# Fitting a helical minibinder to a Roadblock/LAMTOR2 domain

The target, a Roadblock/LAMTOR2 domain-containing protein from Myxococcia (possibly just one domain of it): MKVHRWGGPIEARRDHGTYGPERYDPEMTPLKISTEQMIALHTFFAEAAAVGEEALGEKTGCDTEVEVQEIRATALAEFGERGLCLSDDLVASTMGRLEGRLPGTLCLSLEPEEALLWARLAGGEDPIGAFVTLSRTLLEGVSSALGGLLEGHAGFVGAALVEEPELAMLVKTHAPSDTIVFSTRLRIDARDEVFTAVSHMLVEPKYLARVLSALSAAHH

The starting binder, 87 residues long: MLTEEEWREIEKRTVKDFLESFERLVRESDDSELIIKYLAVILRIFKFISDKEEFKKQAKEVIEKNSGYLSEETVEKLYEEVEKILG

Modelled complex:
Amino acid sequence: MKVHRWGGPIEARRDHGTYGPERYDPEMTPLKISTEQMIALHTFFAEAAAVGEEALGEKTGCDTEVEVQEIRATALAEFGERGLCLSDDLVASTMGRLEGRLPGTLCLSLEPEEALLWARLAGGEDPIGAFVTLSRTLLEGVSSALGGLLEGHAGFVGAALVEEPELAMLVKTHAPSDTIVFSTRLRIDARDEVFTAVSHMLVEPKYLARVLSALSAAHH
Amino acid sequence: MLTEEEWREIEKRTVKDFLESFERLVRESDDSELIIKYLAVILRIFKFISDKEEFKKQAKEVIEKNSGYLSEETVEKLYEEVEKILG
């Protein structure tokens, strides 16, 4: 028996990020994160970046700095329009899973040419494996920061070259429609090279309250 | 820090989550082009997973399990994408 259809193709950006416009919430609640909460999130991601920068330095054998340049929170439906993106074109992306008390999805994206340069820092002849390993190393800082506040783990498990619209399609199809996307622009300086990366942390609102509460209780 | 075993388990659960989201798309959409694209992106993302043969088997099983929701042409194209991307 064929599954009932709700209006054809996914038009998430126009239909507020759900597949069945006839069944989705006709009013999407605006994202409500205070300035104080955004400052706390910035501090959290900066702490994660510091752990990641130290780990990258150890793994690559070179001086490495990782700086959080911008953090943006968007509703999933608005991700492609108001989210923080590298490019409208091809990006090199890794995908991962948050587990524990903040379940969700992690993604790290770089421009493909920068991903190749990044992979060379790890050495070897397997650039995809190197990209995954460096991505895992960088974002284990998120897991470490979560472990300090909540009992959580992060892991990166795959990598591909995808077009930015395909990444948005993947993310919007995979995640529940009420998902909040925290996007972080990173500047990475290593061995006289500068890389720009964007990470995405996809979490449901019901788990987000725990994170924001923990961040508000922790220093500042 | 995660052990290698913990990493492999996270890997398996991540793939399972994305294949389950593909099943939802198949049941909820009649856009065969979107369905084929979505699986293709999943296959590309996880192409270099630790147990590629198990992943390939799982992808084929998910296609077969949900074939009743799809035209024969769409099912053929999905299998073609699995072979093209995962070999």

The binder's first two helices lay across target strands carrying Met95, Arg97 and Val157, and a target helix running through Glu166, Met169, Leu170 and Thr173. All structures and binding outcomes here came from computation, not measurement. Every edit was to the binder, and three-letter residue names belong to the target unless marked otherwise.

## The strands and their charged rim

The first mutant changed threonine 14, which lay against Arg97 and Val157, to aspartate, and aspartate 30, a loop residue without steady contacts, to tyrosine. It was predicted to bind far more loosely than the starting design and had no reliable placement. A charge beside the nonpolar Val157 may have been costly.

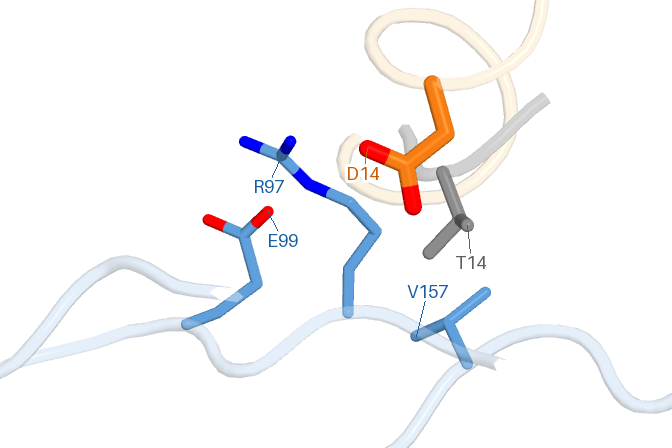
Threonine 14 to aspartate near Arg97, Glu99 and Val157, with the old side chain gray, the new one orange and target residues blue. Throughout, dashed lines are the polar contacts of just the one model drawn; the description keeps to bonds found in a majority of the models.

Next came arginine 13 to lysine, aspartate 30 to glutamate, leucine 34 to proline and tyrosine 69 to glutamate. The arginine had formed a salt bridge with Glu99 beside the like-charged Arg97, the leucine had touched Met169, and the others had no steady partners. Predicted affinity weakened sharply, leaving no trustworthy complex. Proline, lacking a backbone NH, may have disrupted the second helix.

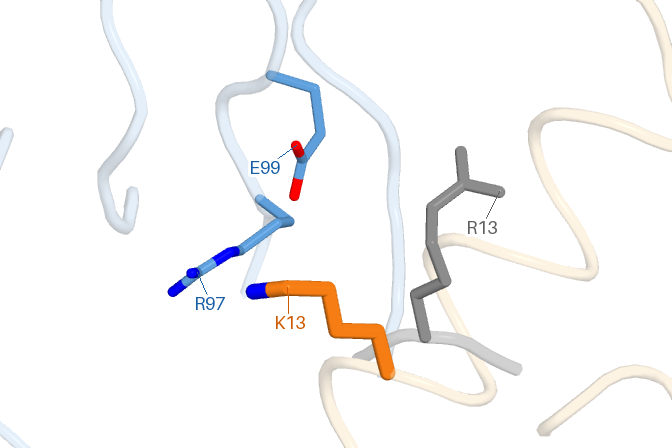
Arginine 13 to lysine beside Arg97 and Glu99.

Arginine 13 to lysine returned with aspartate 31 to alanine, leucine 34 to phenylalanine and phenylalanine 46 to glutamine. Position 31 had no steady contact, while position 46 rested on Val157. These edits greatly decreased modelled affinity, and the binder's position became uncertain. Polar glutamine was plausibly a poor cover for the valine.

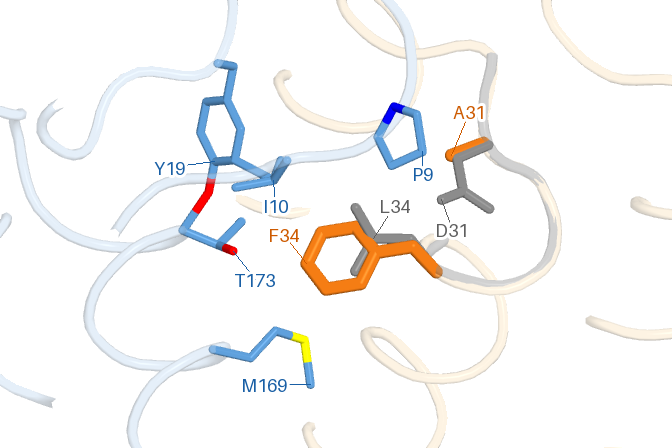
Leucine 34 to phenylalanine and aspartate 31 to alanine, overlaid on the earlier pose near Ile10, Tyr19, Met169 and Thr173.

## Along the target helix

Aspartate 31 to tyrosine was paired with arginine 44 to phenylalanine, replacing the salt-bridge partner of Glu166. The predictions left affinity much lower, with no convincing arrangement. Phenylalanine offers a carboxylate no countercharge, a likely part of the cost.

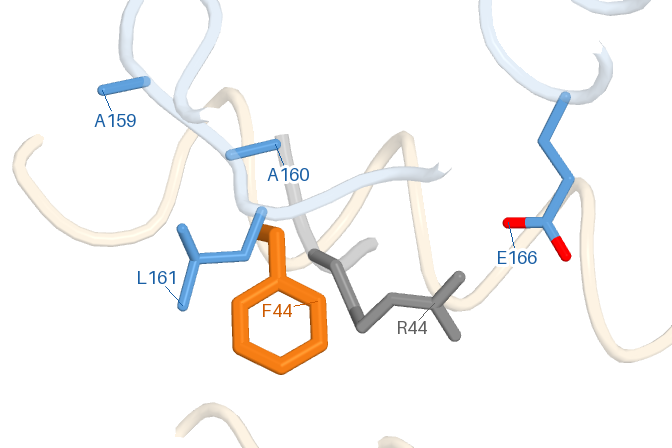
Arginine 44 to phenylalanine near Leu161 and Glu166.

Another mutant combined glutamate 11 to serine, aspartate 17 to glycine, valine 41 to isoleucine and arginine 44 to glutamate. The original residues had met Val157, Arg97, Glu166 with Leu170, and Glu166, respectively. The result was a far looser predicted binder that could not be placed reliably. Two salt-bridge partners were gone, and the new glutamate would probably repel Glu166.

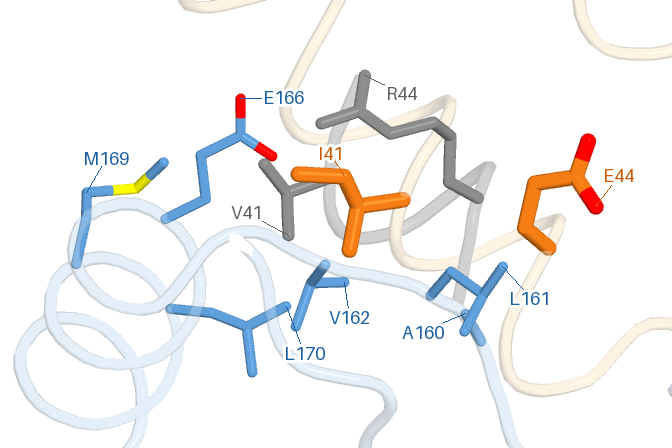
Valine 41 to isoleucine and arginine 44 to glutamate around Glu166, Met169 and Leu170.

Serine 21 to arginine, glutamate 28 to aspartate, leucine 34 to phenylalanine and isoleucine 42 to alanine followed. The serine had grazed Thr173 and His174, the glutamate had no steady partner, the leucine met Met169, and the isoleucine brushed Leu170. Computed affinity dropped steeply, with no dependable structure to explain why.

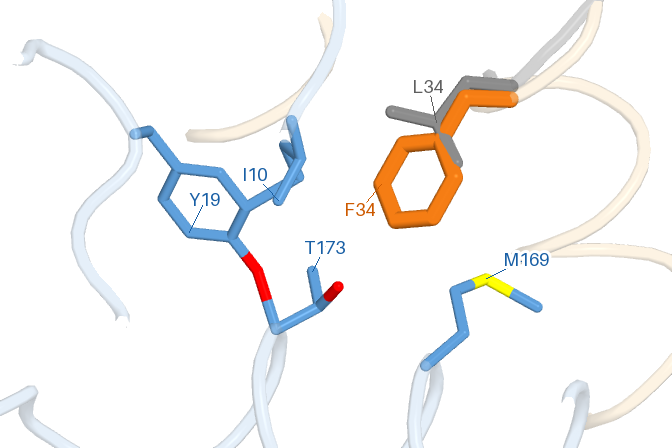
Leucine 34 to phenylalanine, overlaid on the earlier pose near Met169 and Thr173.

Arginine 13 to isoleucine came with tyrosine 38 to asparagine. The arginine had paired with Glu99, and the tyrosine had spanned Met169, Leu170 and Thr173. The changes decreased predicted affinity. Isoleucine touched Glu99 without a salt bridge, while asparagine kept Met169 and hydrogen-bonded to Thr173 but lost Leu170. One hydrogen bond apparently could not repay the lost ring and charge pair.

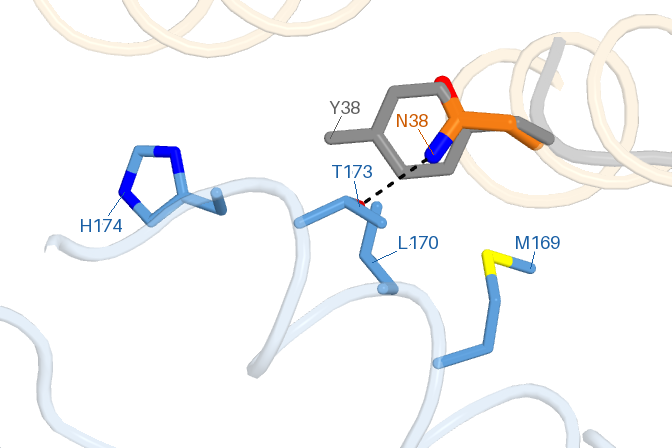
Tyrosine 38 to asparagine among Met169, Leu170, Thr173 and His174.

## Between the strands and the helix

Tryptophan 7 to phenylalanine was tried with isoleucine 45 to phenylalanine. The tryptophan had touched Arg136, Glu140 and Gly155. The isoleucine had sat against Met95, Gly158 and Ala160, with a backbone-to-backbone hydrogen bond to Ala159. Modelled affinity came out much higher, and both edits were carried forward into the best design so far. The binder's Phe7 met Arg136 and Val157. Its Phe45 kept the backbone bond and contacted Ser93, Thr94, Met95, Ala159, Ala160, Val162 and Leu170. That ring probably filled a largely nonpolar pocket more fully, although the two edits were not tested separately.

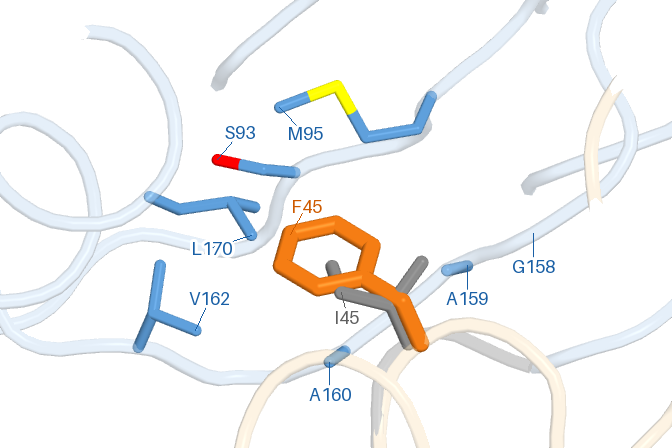
Isoleucine 45 to phenylalanine among Ser93, Met95, Ala160, Val162 and Leu170.

The next mutant changed lysine 37, which skimmed Met169, to glutamine, and the pocket's phenylalanine 45 to leucine. It was a much looser predicted binder than the best design so far. Glutamine hydrogen-bonded to Glu166 and leaned on Met169, but leucine lost Ser93, Thr94, Val162 and Leu170. Like isoleucine, it seemed too small to span the pocket.

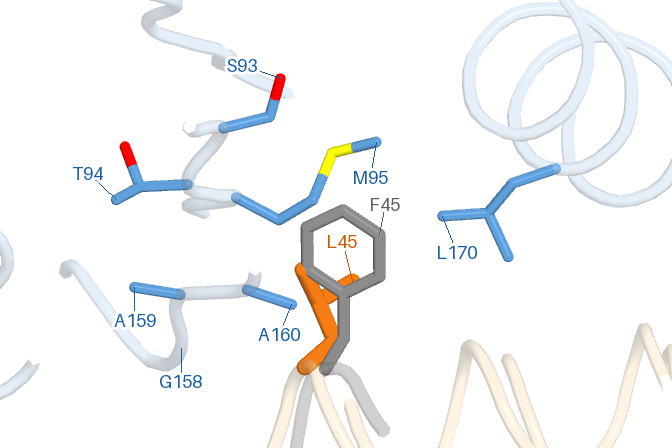
Phenylalanine 45 to leucine near Ser93, Met95, Ala160 and Leu170.

Then came isoleucine 10 to valine, arginine 13 to tyrosine, lysine 37 to valine and phenylalanine 46 to leucine. The first two positions had touched Arg97, with the arginine also bridging to Glu99. The lysine had grazed Met169, and the phenylalanine had covered Val157 and Gly158. Expected affinity weakened greatly, and no credible complex emerged. Smaller side chains over the strands and the missing salt bridge may both have contributed.

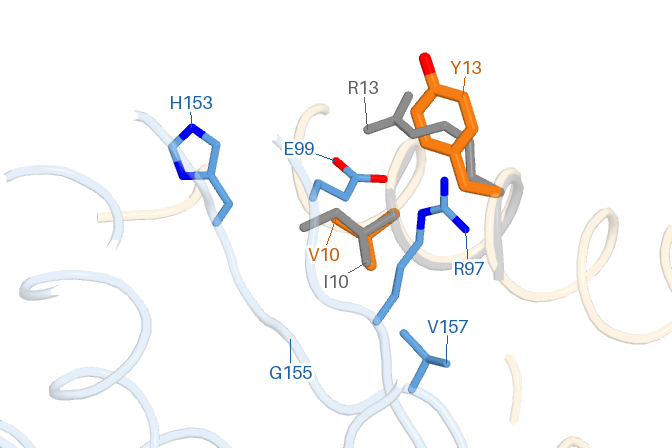
Isoleucine 10 to valine and arginine 13 to tyrosine, overlaid on the earlier pose near Arg97, Glu99 and Val157.

Phenylalanine 7 to leucine, at the contact with Arg136 and Val157, accompanied phenylalanine 45 to tryptophan in the pocket. Together they sharply decreased computed affinity. Leucine only skimmed Arg136 and Gly155. Tryptophan reached Leu167 but lost Leu170, and the binder shifted, perhaps to accommodate the larger ring.

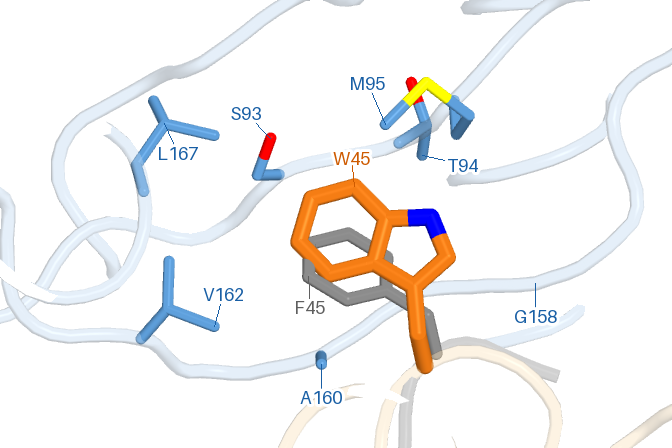
Phenylalanine 45 to tryptophan near Met95, Val162 and Leu167.

Phenylalanine 45 to tryptophan appeared again with methionine 1 to phenylalanine, glutamate 28 to aspartate and phenylalanine 48 to leucine. The methionine had brushed Glu140, the glutamate had grazed the target's Ile10 and Arg13, and phenylalanine 48 had touched Ile128. Predicted affinity ended up far lower. Position 1 now met Ala55 and Glu140, position 28 lost its contacts, and position 48 kept Ile128. Tryptophan again reached Leu167 but lost the backbone bond to Ala159, suggesting an awkward fit.

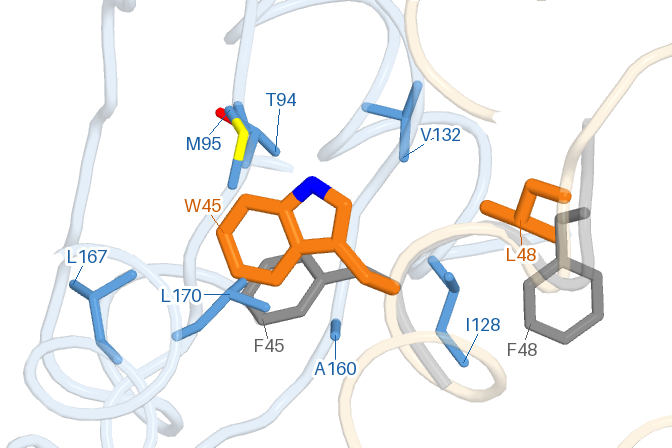
Phenylalanine 45 to tryptophan and phenylalanine 48 to leucine, with Met95, Ile128, Leu167 and Leu170.

Phenylalanine 45 to tryptophan was also paired with leucine 25 to isoleucine, at a contact with Thr173. This too gave a far looser modelled binder. Isoleucine kept Thr173 and tryptophan kept the Ala159 bond, but the binder shifted and its Arg44 lost a hydrogen bond to the Leu161 backbone. In every tryptophan mutant, the binder's Phe46 also left Gly158, so the bulky ring probably disturbed its neighbors.

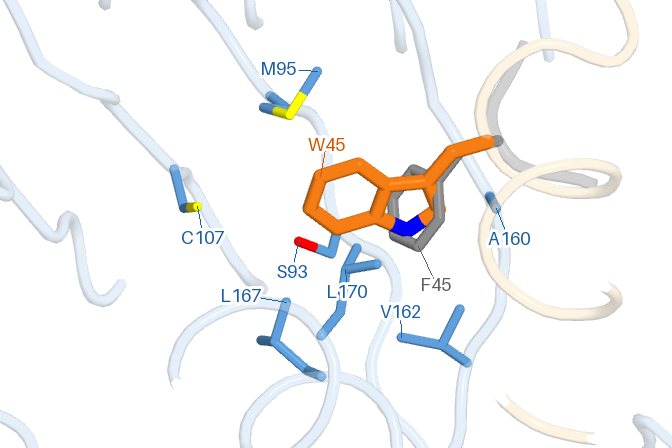
Phenylalanine 45 to tryptophan among Met95, Val162, Leu167 and Leu170.

## The helix face and the flanking contacts

One mutant carried leucine 34 to lysine, tyrosine 38 to phenylalanine, isoleucine 42 to valine and valine 62 to alanine. The leucine had touched Met169, the tyrosine had covered Met169, Leu170 and Thr173, the isoleucine had grazed Leu170, and the valine had no steady contact. Predicted affinity improved, and all four edits entered the best design so far. Phenylalanine kept the tyrosine's partners, so the hydroxyl seemed dispensable. The new lysine brushed Met169 and Thr173, positions 42 and 62 behaved as before, and the binder's Lys37 now lay against Glu166. These modest differences did not single out a cause.

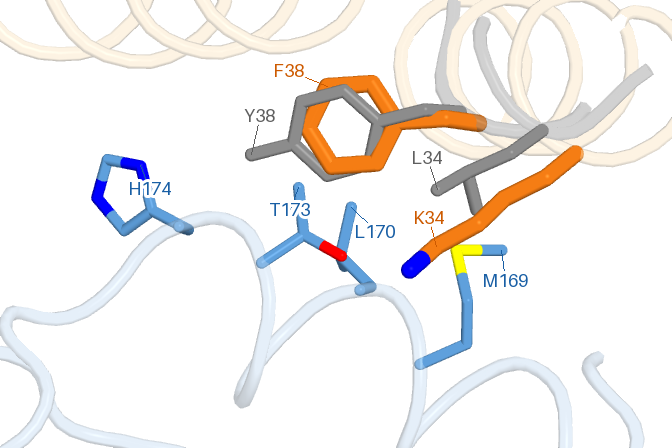
Tyrosine 38 to phenylalanine and leucine 34 to lysine beside Met169, Leu170 and Thr173.

Arginine 13 to aspartate, phenylalanine 18 to valine, lysine 34 to asparagine and arginine 44 to leucine came next. The arginines had paired with Glu99 and Glu166, the phenylalanine had touched Met95, Leu170 and His174, and the lysine had only glancing contacts. Modelled affinity fell far below that of the best design so far, without a reliable placement. Losing two salt bridges and a central ring was probably too much.

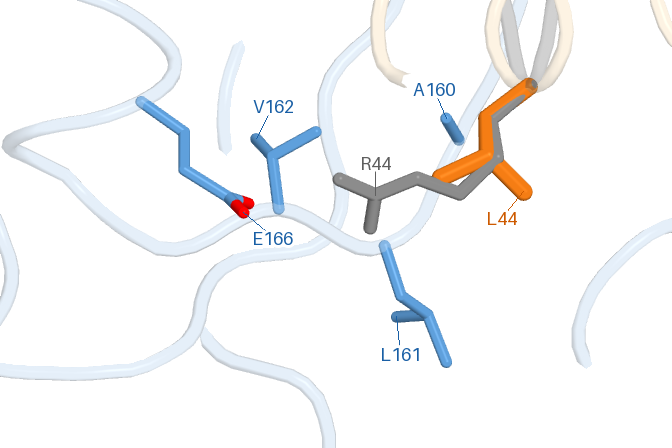
Arginine 44 to leucine, overlaid on the earlier pose near Leu161 and Glu166.

Another combination was arginine 13 to isoleucine, arginine 24 to glutamine, lysine 37 to proline and phenylalanine 45 to glutamine. These positions had supplied the Glu99 salt bridge, a hydrogen bond to the Thr173 backbone, a Glu166 salt bridge and the pocket ring. Expected affinity was left much lower and the complex unresolved. A proline in the helix and a polar amide in the pocket were both plausible culprits.

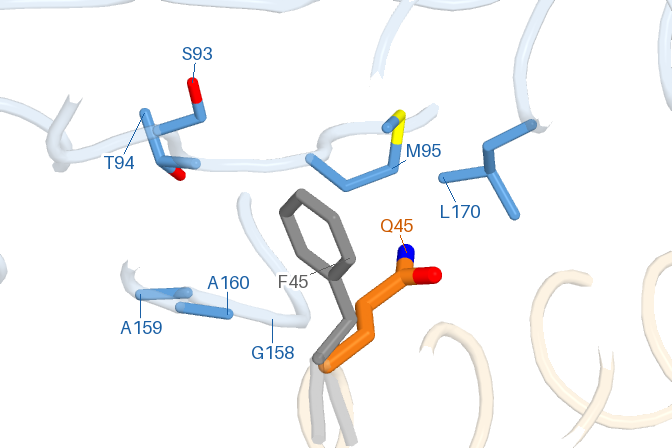
Phenylalanine 45 to glutamine, overlaid on the earlier pose near Met95, Ala160 and Leu170.

Glutamate 11 to tyrosine, beside Val157, was combined with aspartate 17 to tryptophan, replacing the salt-bridge partner of Arg97. The mutant was a much looser predicted binder. Tyrosine kept Val157 and tryptophan lay against Arg97 and His174, while the binder's Ile10 lost Arg97. Aromatic bulk seemed a poor substitute for the charge pair.

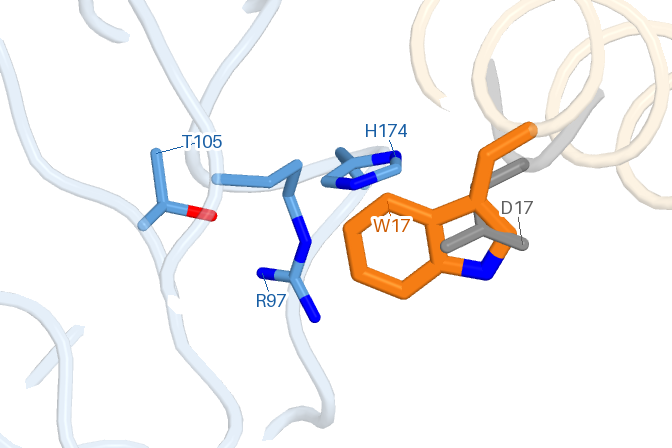
Aspartate 17 to tryptophan beside Arg97 and His174.

Phenylalanine 38 to methionine came with phenylalanine 46 to glutamate. The first ring had covered Met169, Leu170 and Thr173, and the second Met95, Val157 and Gly158. Computed affinity weakened drastically, and no dependable arrangement remained. Burying a carboxylate against nonpolar strands was a likely penalty.

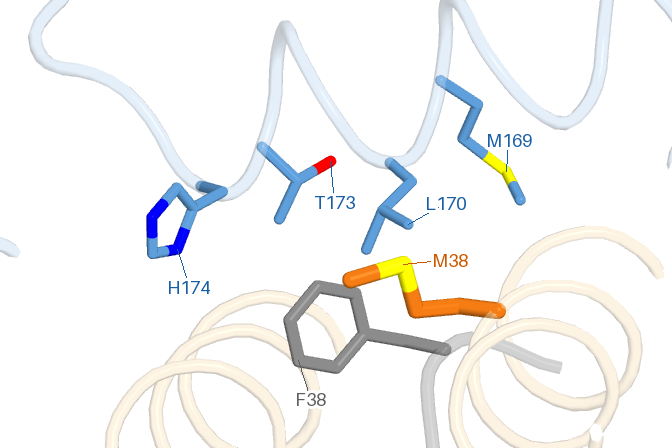
Phenylalanine 38 to methionine near Met169, Leu170 and Thr173.

## What this surface asks of a binder

The best design overall had phenylalanine at positions 7, 38 and 45, lysine at 34, valine at 42 and alanine at 62. It was predicted to bind far better than the start, through a confidently modelled interface.

Its sequence: MLTEEEFREIEKRTVKDFLESFERLVRESDDSEKIIKFLAVVLRFFKFISDKEEFKKQAKEAIEKNSGYLSEETVEKLYEEVEKILG

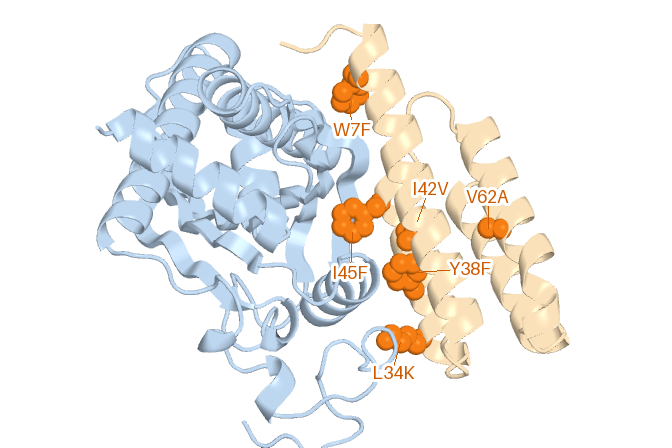
The final complex, with the target pale blue, the binder pale orange and side chains that differ from the start as orange spheres.

The predictions favored an aromatic core. The clearest preference was for phenylalanine at binder position 45, reaching from Ser93 and Met95 to Val162 and Leu170 while its backbone bonded to Ala159. Around it, the binder's Phe18 covered Met95, Leu170 and His174, its Phe38 the target helix, and its Phe46 the strands, with its Phe7 farther out at Phe156.

At the rim, the predictions favored complementary charges: the binder's Asp17 against Arg97, its Arg13 against Glu99, and its Lys37 and Arg44 against Glu166.

They disfavored smaller or larger residues at position 45, polar or charged ones at 46, prolines in the second helix, and the loss of those salt bridges. Since every mutant carried several edits, each of these preferences remained an inference.